# An antibody Fv against an ABM domain-containing protein

The starting design is an antibody Fv that lies along a helical stretch of a bacterial ABM domain-containing protein, touching it mostly through the heavy chain. Every structure and binding effect described here is computed, not measured.

Target: MAVCTIFDMPGVSQAQYEAVCRDLNHGKLLTSLSDWPGGGILSHTSGPTPTGWRVIDVWESEEDFRRFGEMLGPLMQKHGFPNIQPQVFPVHNLVNRGVGQTR

Starting design: VH: QVQLVQSGGEVKKPGASVKVSCKASGYSFEFMAISWVRQAPGQGLEWMGWIVLKTGVANYEQKFQGRVTMTTDTSTGTAYMELRSLTSDDTAVYYCARWRWNIGSGNPFNLTDVWGQGTTVTVSS VL: DIQLTQSPDSLAVSLGERATINCKSSQSLLNKNNKKSFLAWYQQKPGQPPKLLIYWASTRYSGVPDRFSGSGSGTDFTLTISSLQAEDVAVYYCQQTKYVPYTFGGGTKVDIK

Folding the sequences together gives this model.
């Protein structure tokens, strides 16, 4: 069952976010869904908020997200992220403007 | 059930290097972060650093920076810790352990729950 | 680095009696975001690796008997064994997990009197 995950991260900068991305992708930013180690990601959205940074992801399953989280946790700590638990909820409907992306 | 199995004990001379292996097995083992912790005889526990198996990204304790290298072989699910320029102060049991980050539940995060059996390294002239 | 000071260094407790172990941190371990203190407790029996008992200062890890409890916040923490059993003879360590390096306390040896 697909899930949506939300990280609302007060105090987190674009530079911190990108540092984690580079650690996940051999020094490169994440620009394609195939760049995520372990697979299972269907959608990724990130950007600044008034208080920090927000990431909204959709995953093929909660298990795919949990496996990714095992890698993500150490990297977030390395780069000074606050200790945040994401919101996780089941996907009822996912509508994207798909243009040749692998789901 | 995750299991960590470490390489056997070693005896080294001062100035040599040692490379300890830690083979992970079980569900989703390739996504683990592995911490390394050592314990000198009759002493407490000393954190050395961690490595993320899938990415090979490591974070070292400053005391060991420049003497330690942590690497991975993702095809075998094995983490390695190499300590160089050994002295008698490096005589210890070296443990690998799974670092946990759990999401959205009562599961623990930022802690070490599964431990290898330990590898004794003895440095003597 | 954060220093963790455990006390006492050792104690002897009769079977069925309470054992109390203290851990003091040189800096606050309180995370302002979730109001949890990042302190863990481990048990290590002779010849064995450590085992996790408590995280977030007071949350018992899965499978750990109810006689083990943790308390405290910020800088002062306590591990309590409410009724000591023979299998509890071990060395107990606290660990802070808020700031790298994730330092350990010096340990407290618990024996049967």
């Amino acid at each position: 069952m697909a899930v949506c995950t939300i990280f609302d991260m007060p105090g987190v900068s674009q530079a911190q976010y990108e540092a984690v991305c580079r650690d996940l992708n051999h020094g490169k930013l994440l620009t394609s869904l195939s760049d995520w180690p372990g697979g299972g990601i269907l959608s990724h959205t990130s950007g600044p908020t008034p208080t920090g940074w927000r990431v909204i992801d959709v995953w093929e399953s909660e298990e795919d997200f949990r496996r990714f989280g095992e890698m993500l946790g150490p990297l977030m700590q390395k780069h000074g992220f606050p200790n945040i638990q994401p919101q996780v909820f089941p996907v009822h409907n996912l509508v994207n403007r798909g243009v040749g992306q692998t789901r | 059930q995750v299991q960590l199995v470490q390489s056997g004990g070693e005896v080294k001379k001062p100035g040599a290097s040692v490379k300890v292996s830690c083979k992970a097995s079980g569900y989703s083992f390739e996504f683990m972060a592995i911490s390394w912790v050592r314990q000198a005889p009759g002493q407490g526990l000393e954190w050395m650093g961690w490595i993320v198996l899938k990415t090979g990204v490591a974070n070292y304790e400053q005391k060991f920076q420049g003497r330690v290298t942590m690497t991975t072989d993702t095809s075998t699910g094995t983490a390695y810790m190499e300590l160089r320029s050994l002295t008698s102060d490096d005589t210890a049991v070296y443990y690998c352990a799974r670092w946990r980050w759990n999401i959205g539940s009562g599961n623990p995060f930022n802690l070490t729950d599964v431990w290898g059996q330990g590898t004794t390294v003895t440095v003597s002239s | 680095d954060i220093q963790l000071t455990q006390s006492p260094d050792s104690l002897a407790v009769s079977l069925g009696e309470r054992a109390t172990i203290n851990c003091k941190s040189s800096q606050s371990l309180l995370n302002k975001n979730n109001k949890k203190s990042f302190l863990a407790w481990y048990q290590q029996k002779p010849g064995q690796p450590p085992k996790l008992l408590i995280y977030w200062a007071s949350t018992r890890y899965s499978g750990v008997p109810d006689r083990f409890s943790g308390s405290g916040s910020g800088t002062d923490f306590t591990l309590t064994i409410s009724s000591l059993q023979a299998e509890d003879v071990a060395v107990y360590y606290c660990q802070q997990t808020k700031y790298v390096p994730y330092t350990f306390g010096g340990g407290t040896k618990v024996d049967i009197k």

Numbering runs sequentially along each chain, not by an antibody scheme. Heavy F31, A33, W50 and V52 cover the region around target M71 and P74, while heavy V57 reaches target D23, L75 and K78. In CDR-H3, heavy R100 forms a salt bridge with target E70, and heavy W101 and I103 rest on target G73 and G69, respectively. Light F38 meets target N83, and light Y102 hydrogen-bonds to target Q77. Each trial mutates the best design so far, called the parent.

## The heavy loops along the helix

Does heavy R100N enhance binding? No, it is predicted to reduce binding sharply. Short, neutral asparagine only grazes target E70, so the lost salt bridge is the likely cause. Contacts of heavy Y27 and S28 with target E63 and R67 also disappear. The parent stays.

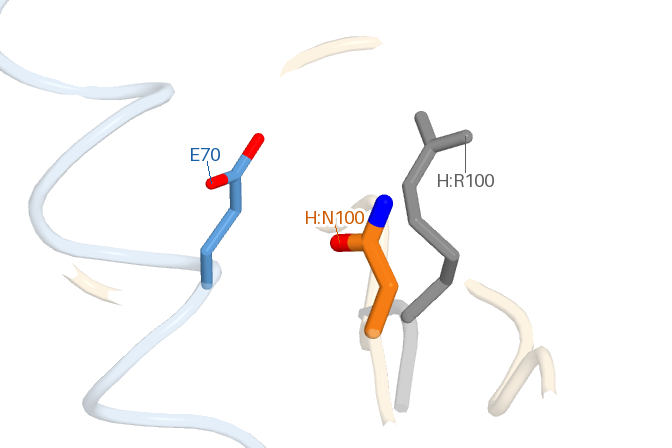
Heavy R100N beside target E70, with the old side chain gray, the new one orange and target residues blue. Dashes in these pictures mark polar contacts in a single prediction; a bond that most other predictions lack is treated as absent in the text.

If we swap in heavy W101F + F109G, does the binder hold on any differently? Not really; the predicted hold is much as before. Heavy F101 still covers target G73 and adds Q77 and N83, while heavy position 109 makes no lasting contact either way. The added contacts bring the pair no clear gain, and it is dropped.

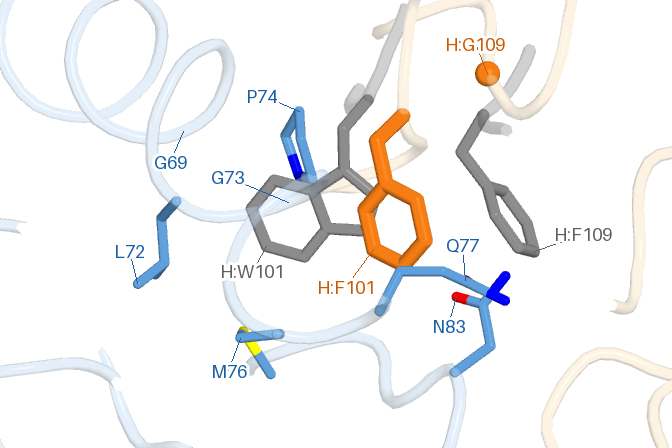
Heavy W101F + F109G near target G73, Q77 and N83.

Would heavy F31G + T55K + V57E bind better or worse than the parent? Far worse, by prediction, with no reliable placement on the target. Glycine removes the ring that lay against target G38, R67 and M71. Heavy E57 puts an acid where valine touched target D23, L75 and K78, and heavy K55 adds a charge near target L24. Any of these could hurt, and none is kept.

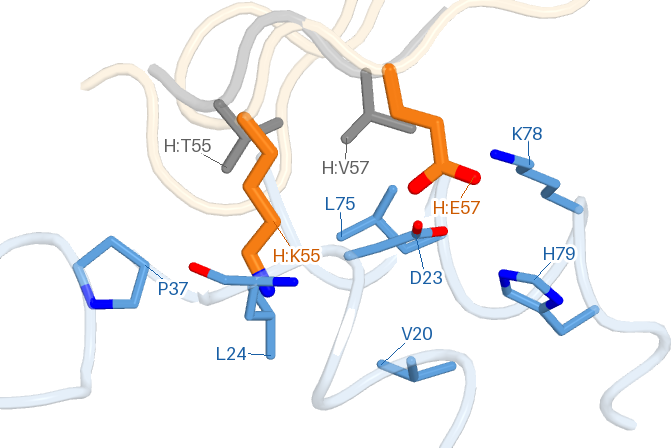
Heavy T55K and V57E, laid onto the parent's pose, near target D23, L24, L75 and K78.

Does heavy W99P enhance binding? No, predicted binding is essentially unaltered. Proline gives up the tryptophan's contacts with target P74 and Q77 and only brushes E70. Heavy W101 gains a backbone hydrogen bond to target E70, while heavy Y27 loses its bond to target E63. Tryptophan seems dispensable here, but the parent stays.

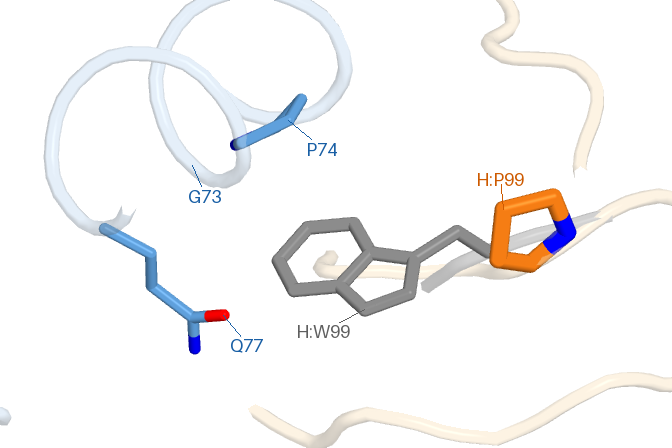
Heavy W99P near target G73, P74 and Q77.

With heavy V52M + A58D swapped in, does the hold change? Yes, the binder is predicted to lose much of its hold, and its position becomes uncertain. In the parent, heavy V52 sits against target M71 and P74, and heavy A58 skims target K78. A longer side chain or a new charge might disturb this CDR-H2 surface, but the trial cannot separate them. Both are discarded.

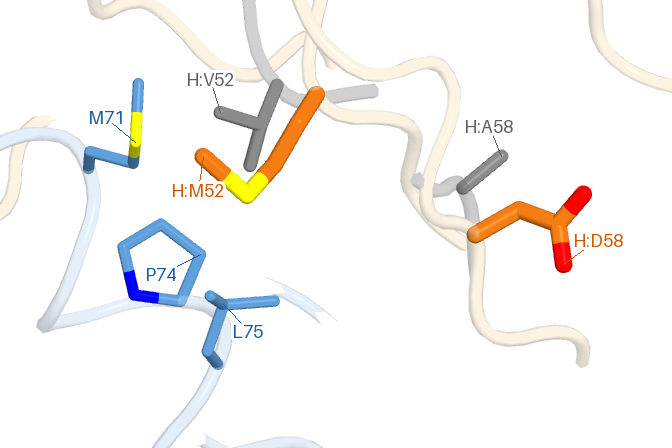
Heavy V52M + A58D near target M71, P74 and L75.

Would heavy F31I + A33E + light N33Q bind better or worse? Much worse, in the prediction, and no dependable complex emerges. Heavy position 31 loses its aromatic ring, and a glutamate replaces the small heavy A33 against nonpolar target P74, where burying a charge could be costly. Light N33 has only a faint contact with target N83 to lose. The blame cannot be apportioned, and the parent stays.

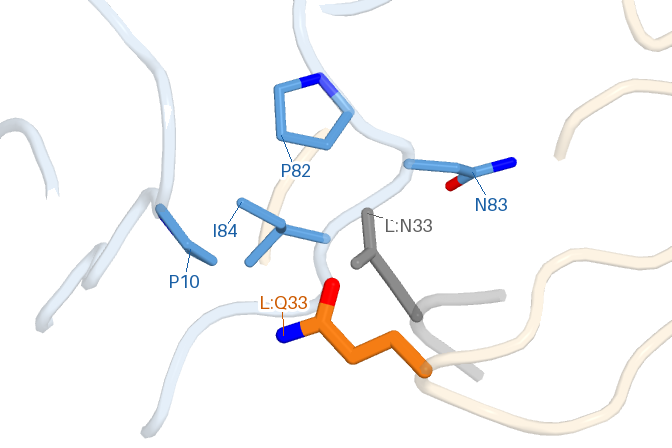
Light N33Q, laid onto the parent's pose, near target P82, N83 and I84.

## CDR-H3 and the CDR-H2 edge

Does heavy W101V enhance binding? Yes, it is predicted to, and the variant becomes the parent. Valine keeps the contact with target G73 and adds P74. Glycine has no side chain, so a compact group may nestle against this part of the helix better than a broad ring does. That would fit the lack of gain from the earlier phenylalanine variant.

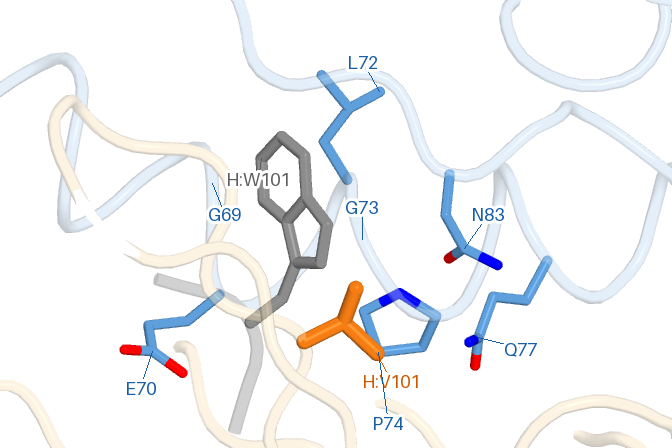
Heavy W101V beside target G73 and P74.

If we swap in heavy W50E + R100K + S105Y, is the hold any different? Yes, the predicted hold is far weaker, with no trustworthy binding geometry. Glutamate replaces a ring spanning target P74, L75 and K78. Lysine keeps the charge facing target E70 but lacks arginine's forked tip. Bulky tyrosine replaces a serine that hydrogen-bonds to target E62 and touches V88. Each is a plausible cost, and none carries forward.

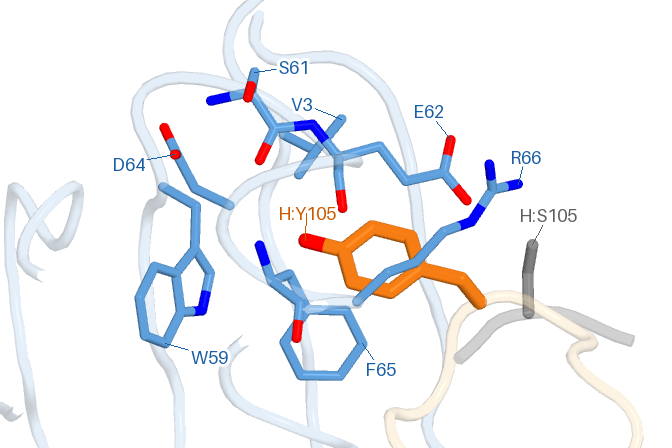
Heavy S105Y, laid onto the parent's pose, near target E62, F65 and R66.

Would heavy T55I + N107G bind better or worse than the parent? Better, according to the prediction. Heavy T55 only skirts target D23, L24 and M71, whereas isoleucine settles against the nonpolar L24, P37 and L75. Heavy position 107 gives up a marginal touch on target Q85. Heavy W50 and V52 lose target L75, and light F38 loses target N83. Filling the hydrophobic patch is a reasonable explanation, though glycine may also help the loop bend. Both mutations are kept.

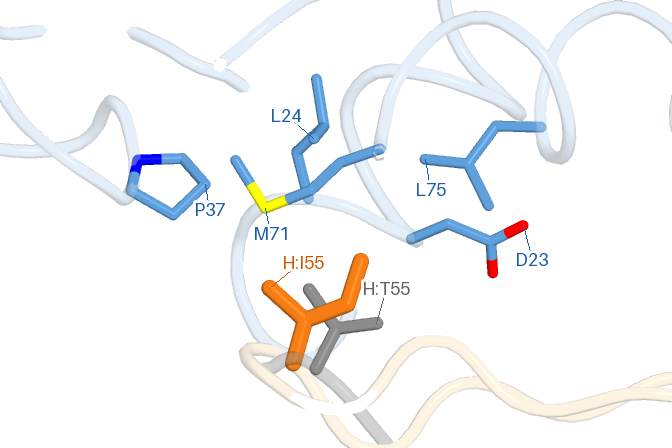
Heavy T55I among target L24, P37 and L75.

## CDR-L1 and the middle of CDR-H3

Does light N31S enhance binding? No, the computed binding is about the same. The asparagine makes only glancing contact with target N83, and serine makes none that persists, so there seems little at stake. The parent stays.

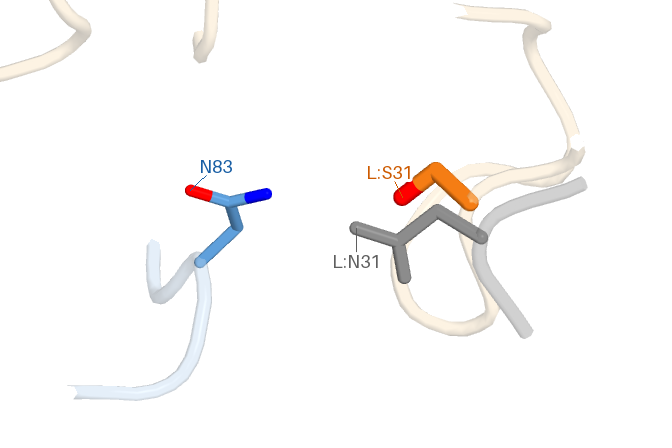
Light N31S near target N83.

If we swap in heavy W99Y + I103W + light N34T, does the binder hold on differently? Yes, it is predicted to hold on better. Heavy I103 touches target F7, G69 and L72, while tryptophan spreads across F7, L72, G73, M76 and P86. Heavy W103 also hydrogen-bonds through its backbone to target R66, and bonds to the backbone of target I84. Beside it, heavy N102 gains a bond to the backbone of target R66 and contact with G69.

Heavy Y99 keeps target P74 but not Q77, and light T34 drops a faint contact with target N83. Target L75 passes from heavy I55 to W50. The tryptophan, a large nonpolar ring that can also donate a hydrogen bond, looks like the main contributor, but no trial isolates it. All three mutations enter the parent.

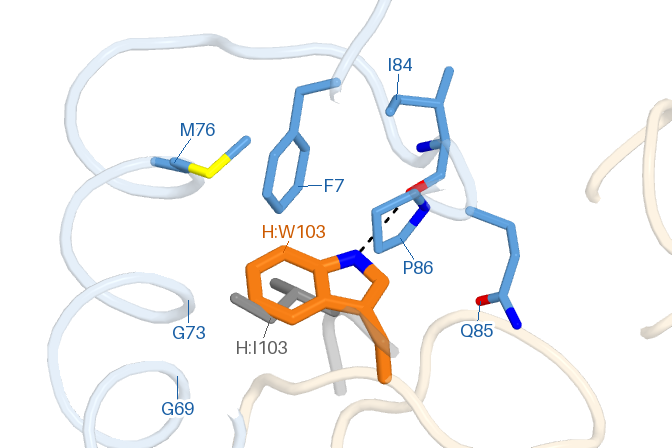
Heavy I103W among target F7, G73, M76, I84 and P86.

Would heavy N102E + N110K + light V100L bind better or worse? Worse than the parent, as modelled. Heavy N102 hydrogen-bonds to target E70 and the backbone of R66 and lies against G69, whereas glutamate keeps none of this. Heavy W103 also loses its bond to target R66. Heavy K110 and light L100 firm up contact with target Q77, and the lysine bonds to target N83, but apparently this does not compensate. The set is dropped.

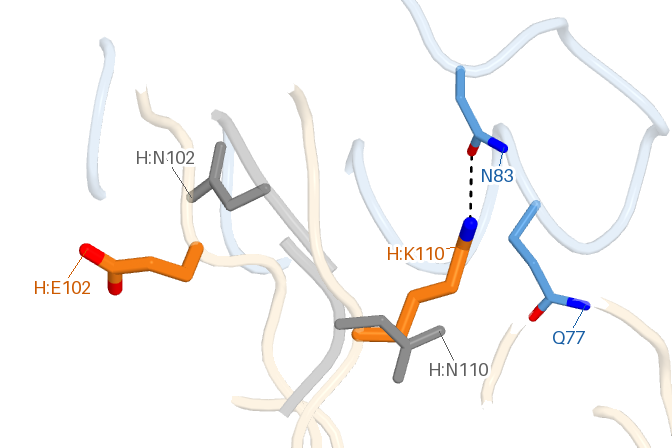
Heavy N102E and N110K, with the parent laid onto the new pose, near target Q77 and N83.

## The neighborhood of target E70

Does heavy M32Y enhance binding? No, predicted binding hardly moves. Tyrosine reaches target E70, where methionine has no regular partner, and heavy N102 and W103 add contact with target E70 and Q85, respectively. The contacts do not explain why nothing is gained. The parent stays.

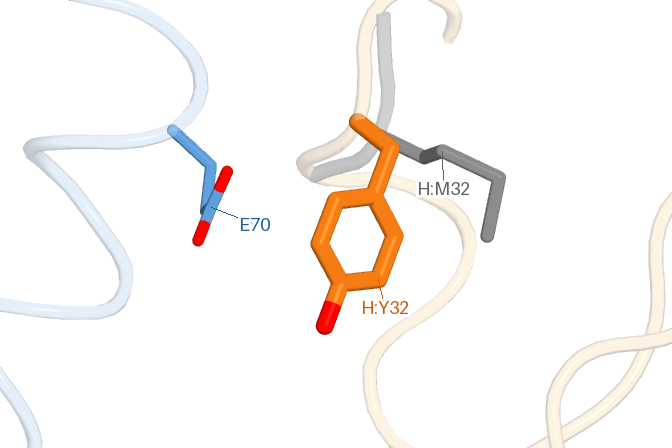
Heavy M32Y beside target E70.

If we swap in heavy N102E alone, does the hold change? Yes, a large loss is predicted. Glutamate again abandons target R66, G69 and E70, probably because it cannot donate hydrogen bonds as the amide does and is repelled by E70. Heavy W103 loses target L72 and M76, and heavy A58 loses its backbone bond to target K78. This mutation is enough by itself to do harm, which makes it the likely culprit in the earlier triple. It is not kept.

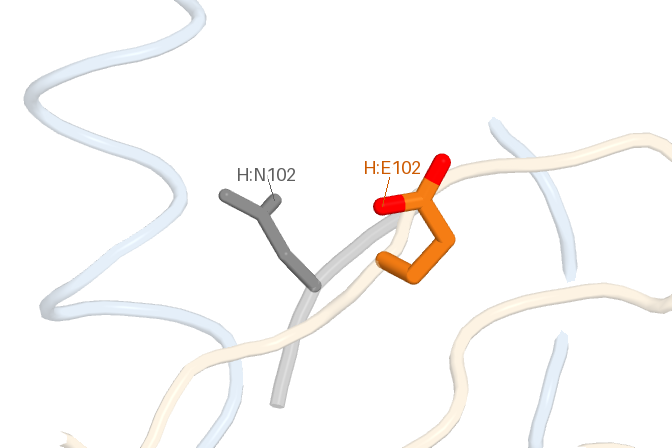
Heavy N102E, with the parent laid onto the new pose and no target residue close enough to be drawn.

Would heavy V52M + V101H + N102W bind better or worse than the parent? Worse, by prediction, despite added contacts. Heavy M52 extends from target M71 to P74 and L75, as heavy W50 and V57 lose L75. Heavy H101 keeps target G73 and P74 and adds Q77. Heavy W102 leans on target R66 and G69 without asparagine's hydrogen bonds, and heavy W103 loses its bond to R66. Those missing bonds may outweigh the extra packing, though the three effects are not separated. The parent stays.

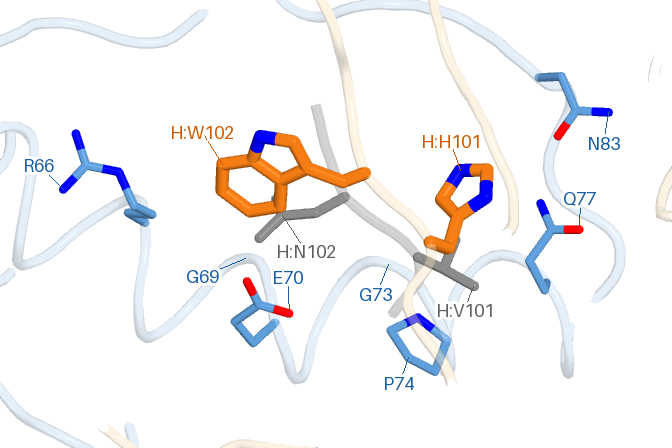
Heavy V101H and N102W along target R66, G69, E70, G73 and P74.

Does heavy M32Y + N110K + light K35Q enhance binding? No, it is predicted to leave binding about unchanged. Heavy Y32 again meets target E70, and heavy K110 turns a light touch on target Q77 into a hydrogen bond. Light position 35 stays clear of the target. Heavy A33 gains target P74 as heavy Y99 loses it, and light Y102 no longer packs against target Q77. Gains and losses may cancel, and the parent stays.

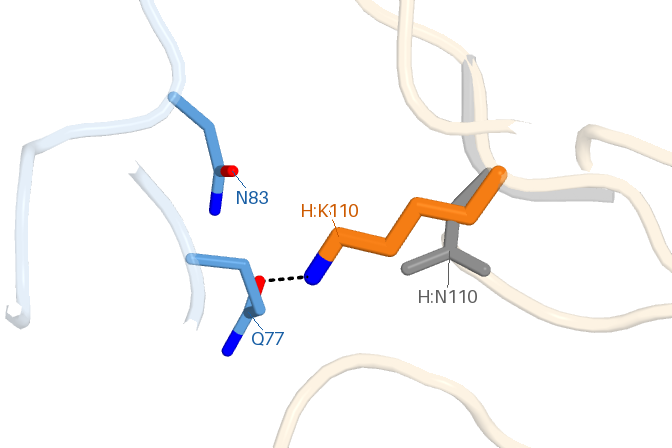
Heavy N110K near target Q77 and N83.

## What the target asks of a binder

The best design carries heavy T55I + W99Y + W101V + I103W + N107G + light N34T. It is predicted to bind far better than the start, and its interface is modelled with confidence.

Final design: VH: QVQLVQSGGEVKKPGASVKVSCKASGYSFEFMAISWVRQAPGQGLEWMGWIVLKIGVANYEQKFQGRVTMTTDTSTGTAYMELRSLTSDDTAVYYCARYRVNWGSGGPFNLTDVWGQGTTVTVSS VL: DIQLTQSPDSLAVSLGERATINCKSSQSLLNKNTKKSFLAWYQQKPGQPPKLLIYWASTRYSGVPDRFSGSGSGTDFTLTISSLQAEDVAVYYCQQTKYVPYTFGGGTKVDIK

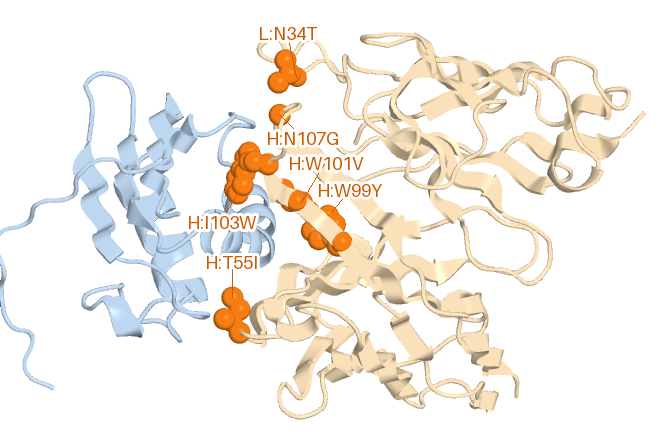
The final complex, with the target pale blue, the binder pale orange and side chains that differ from the start as orange spheres.

The predictions favor a CDR-H3 closely matched to the helix. Heavy 100 suits arginine, paired with target E70. Heavy 101 suits a compact nonpolar side chain over target G73 and P74. Heavy 102 suits asparagine, bonding to target E70 and the R66 backbone. At heavy 103, the favored design puts tryptophan among target F7, L72, M76 and P86. Single mutations support the first three preferences, while the last comes from a combination.

Around this core, the predictions favor keeping aromatic heavy F31 and W50 and nonpolar heavy V52, I55 and V57 over the surface formed by target L24, P37, M71, P74 and L75, although that evidence also comes from combined mutations. Heavy 32 and 99 and light 31 appear more tolerant.

The predictions argue against giving up the E70 salt bridge, placing an acid at heavy 102, or bringing charges onto the nonpolar face of CDR-H1 and CDR-H2. Extra contacts at the rim, near target Q77 and N83, bring no clear predicted gain in the variants tried.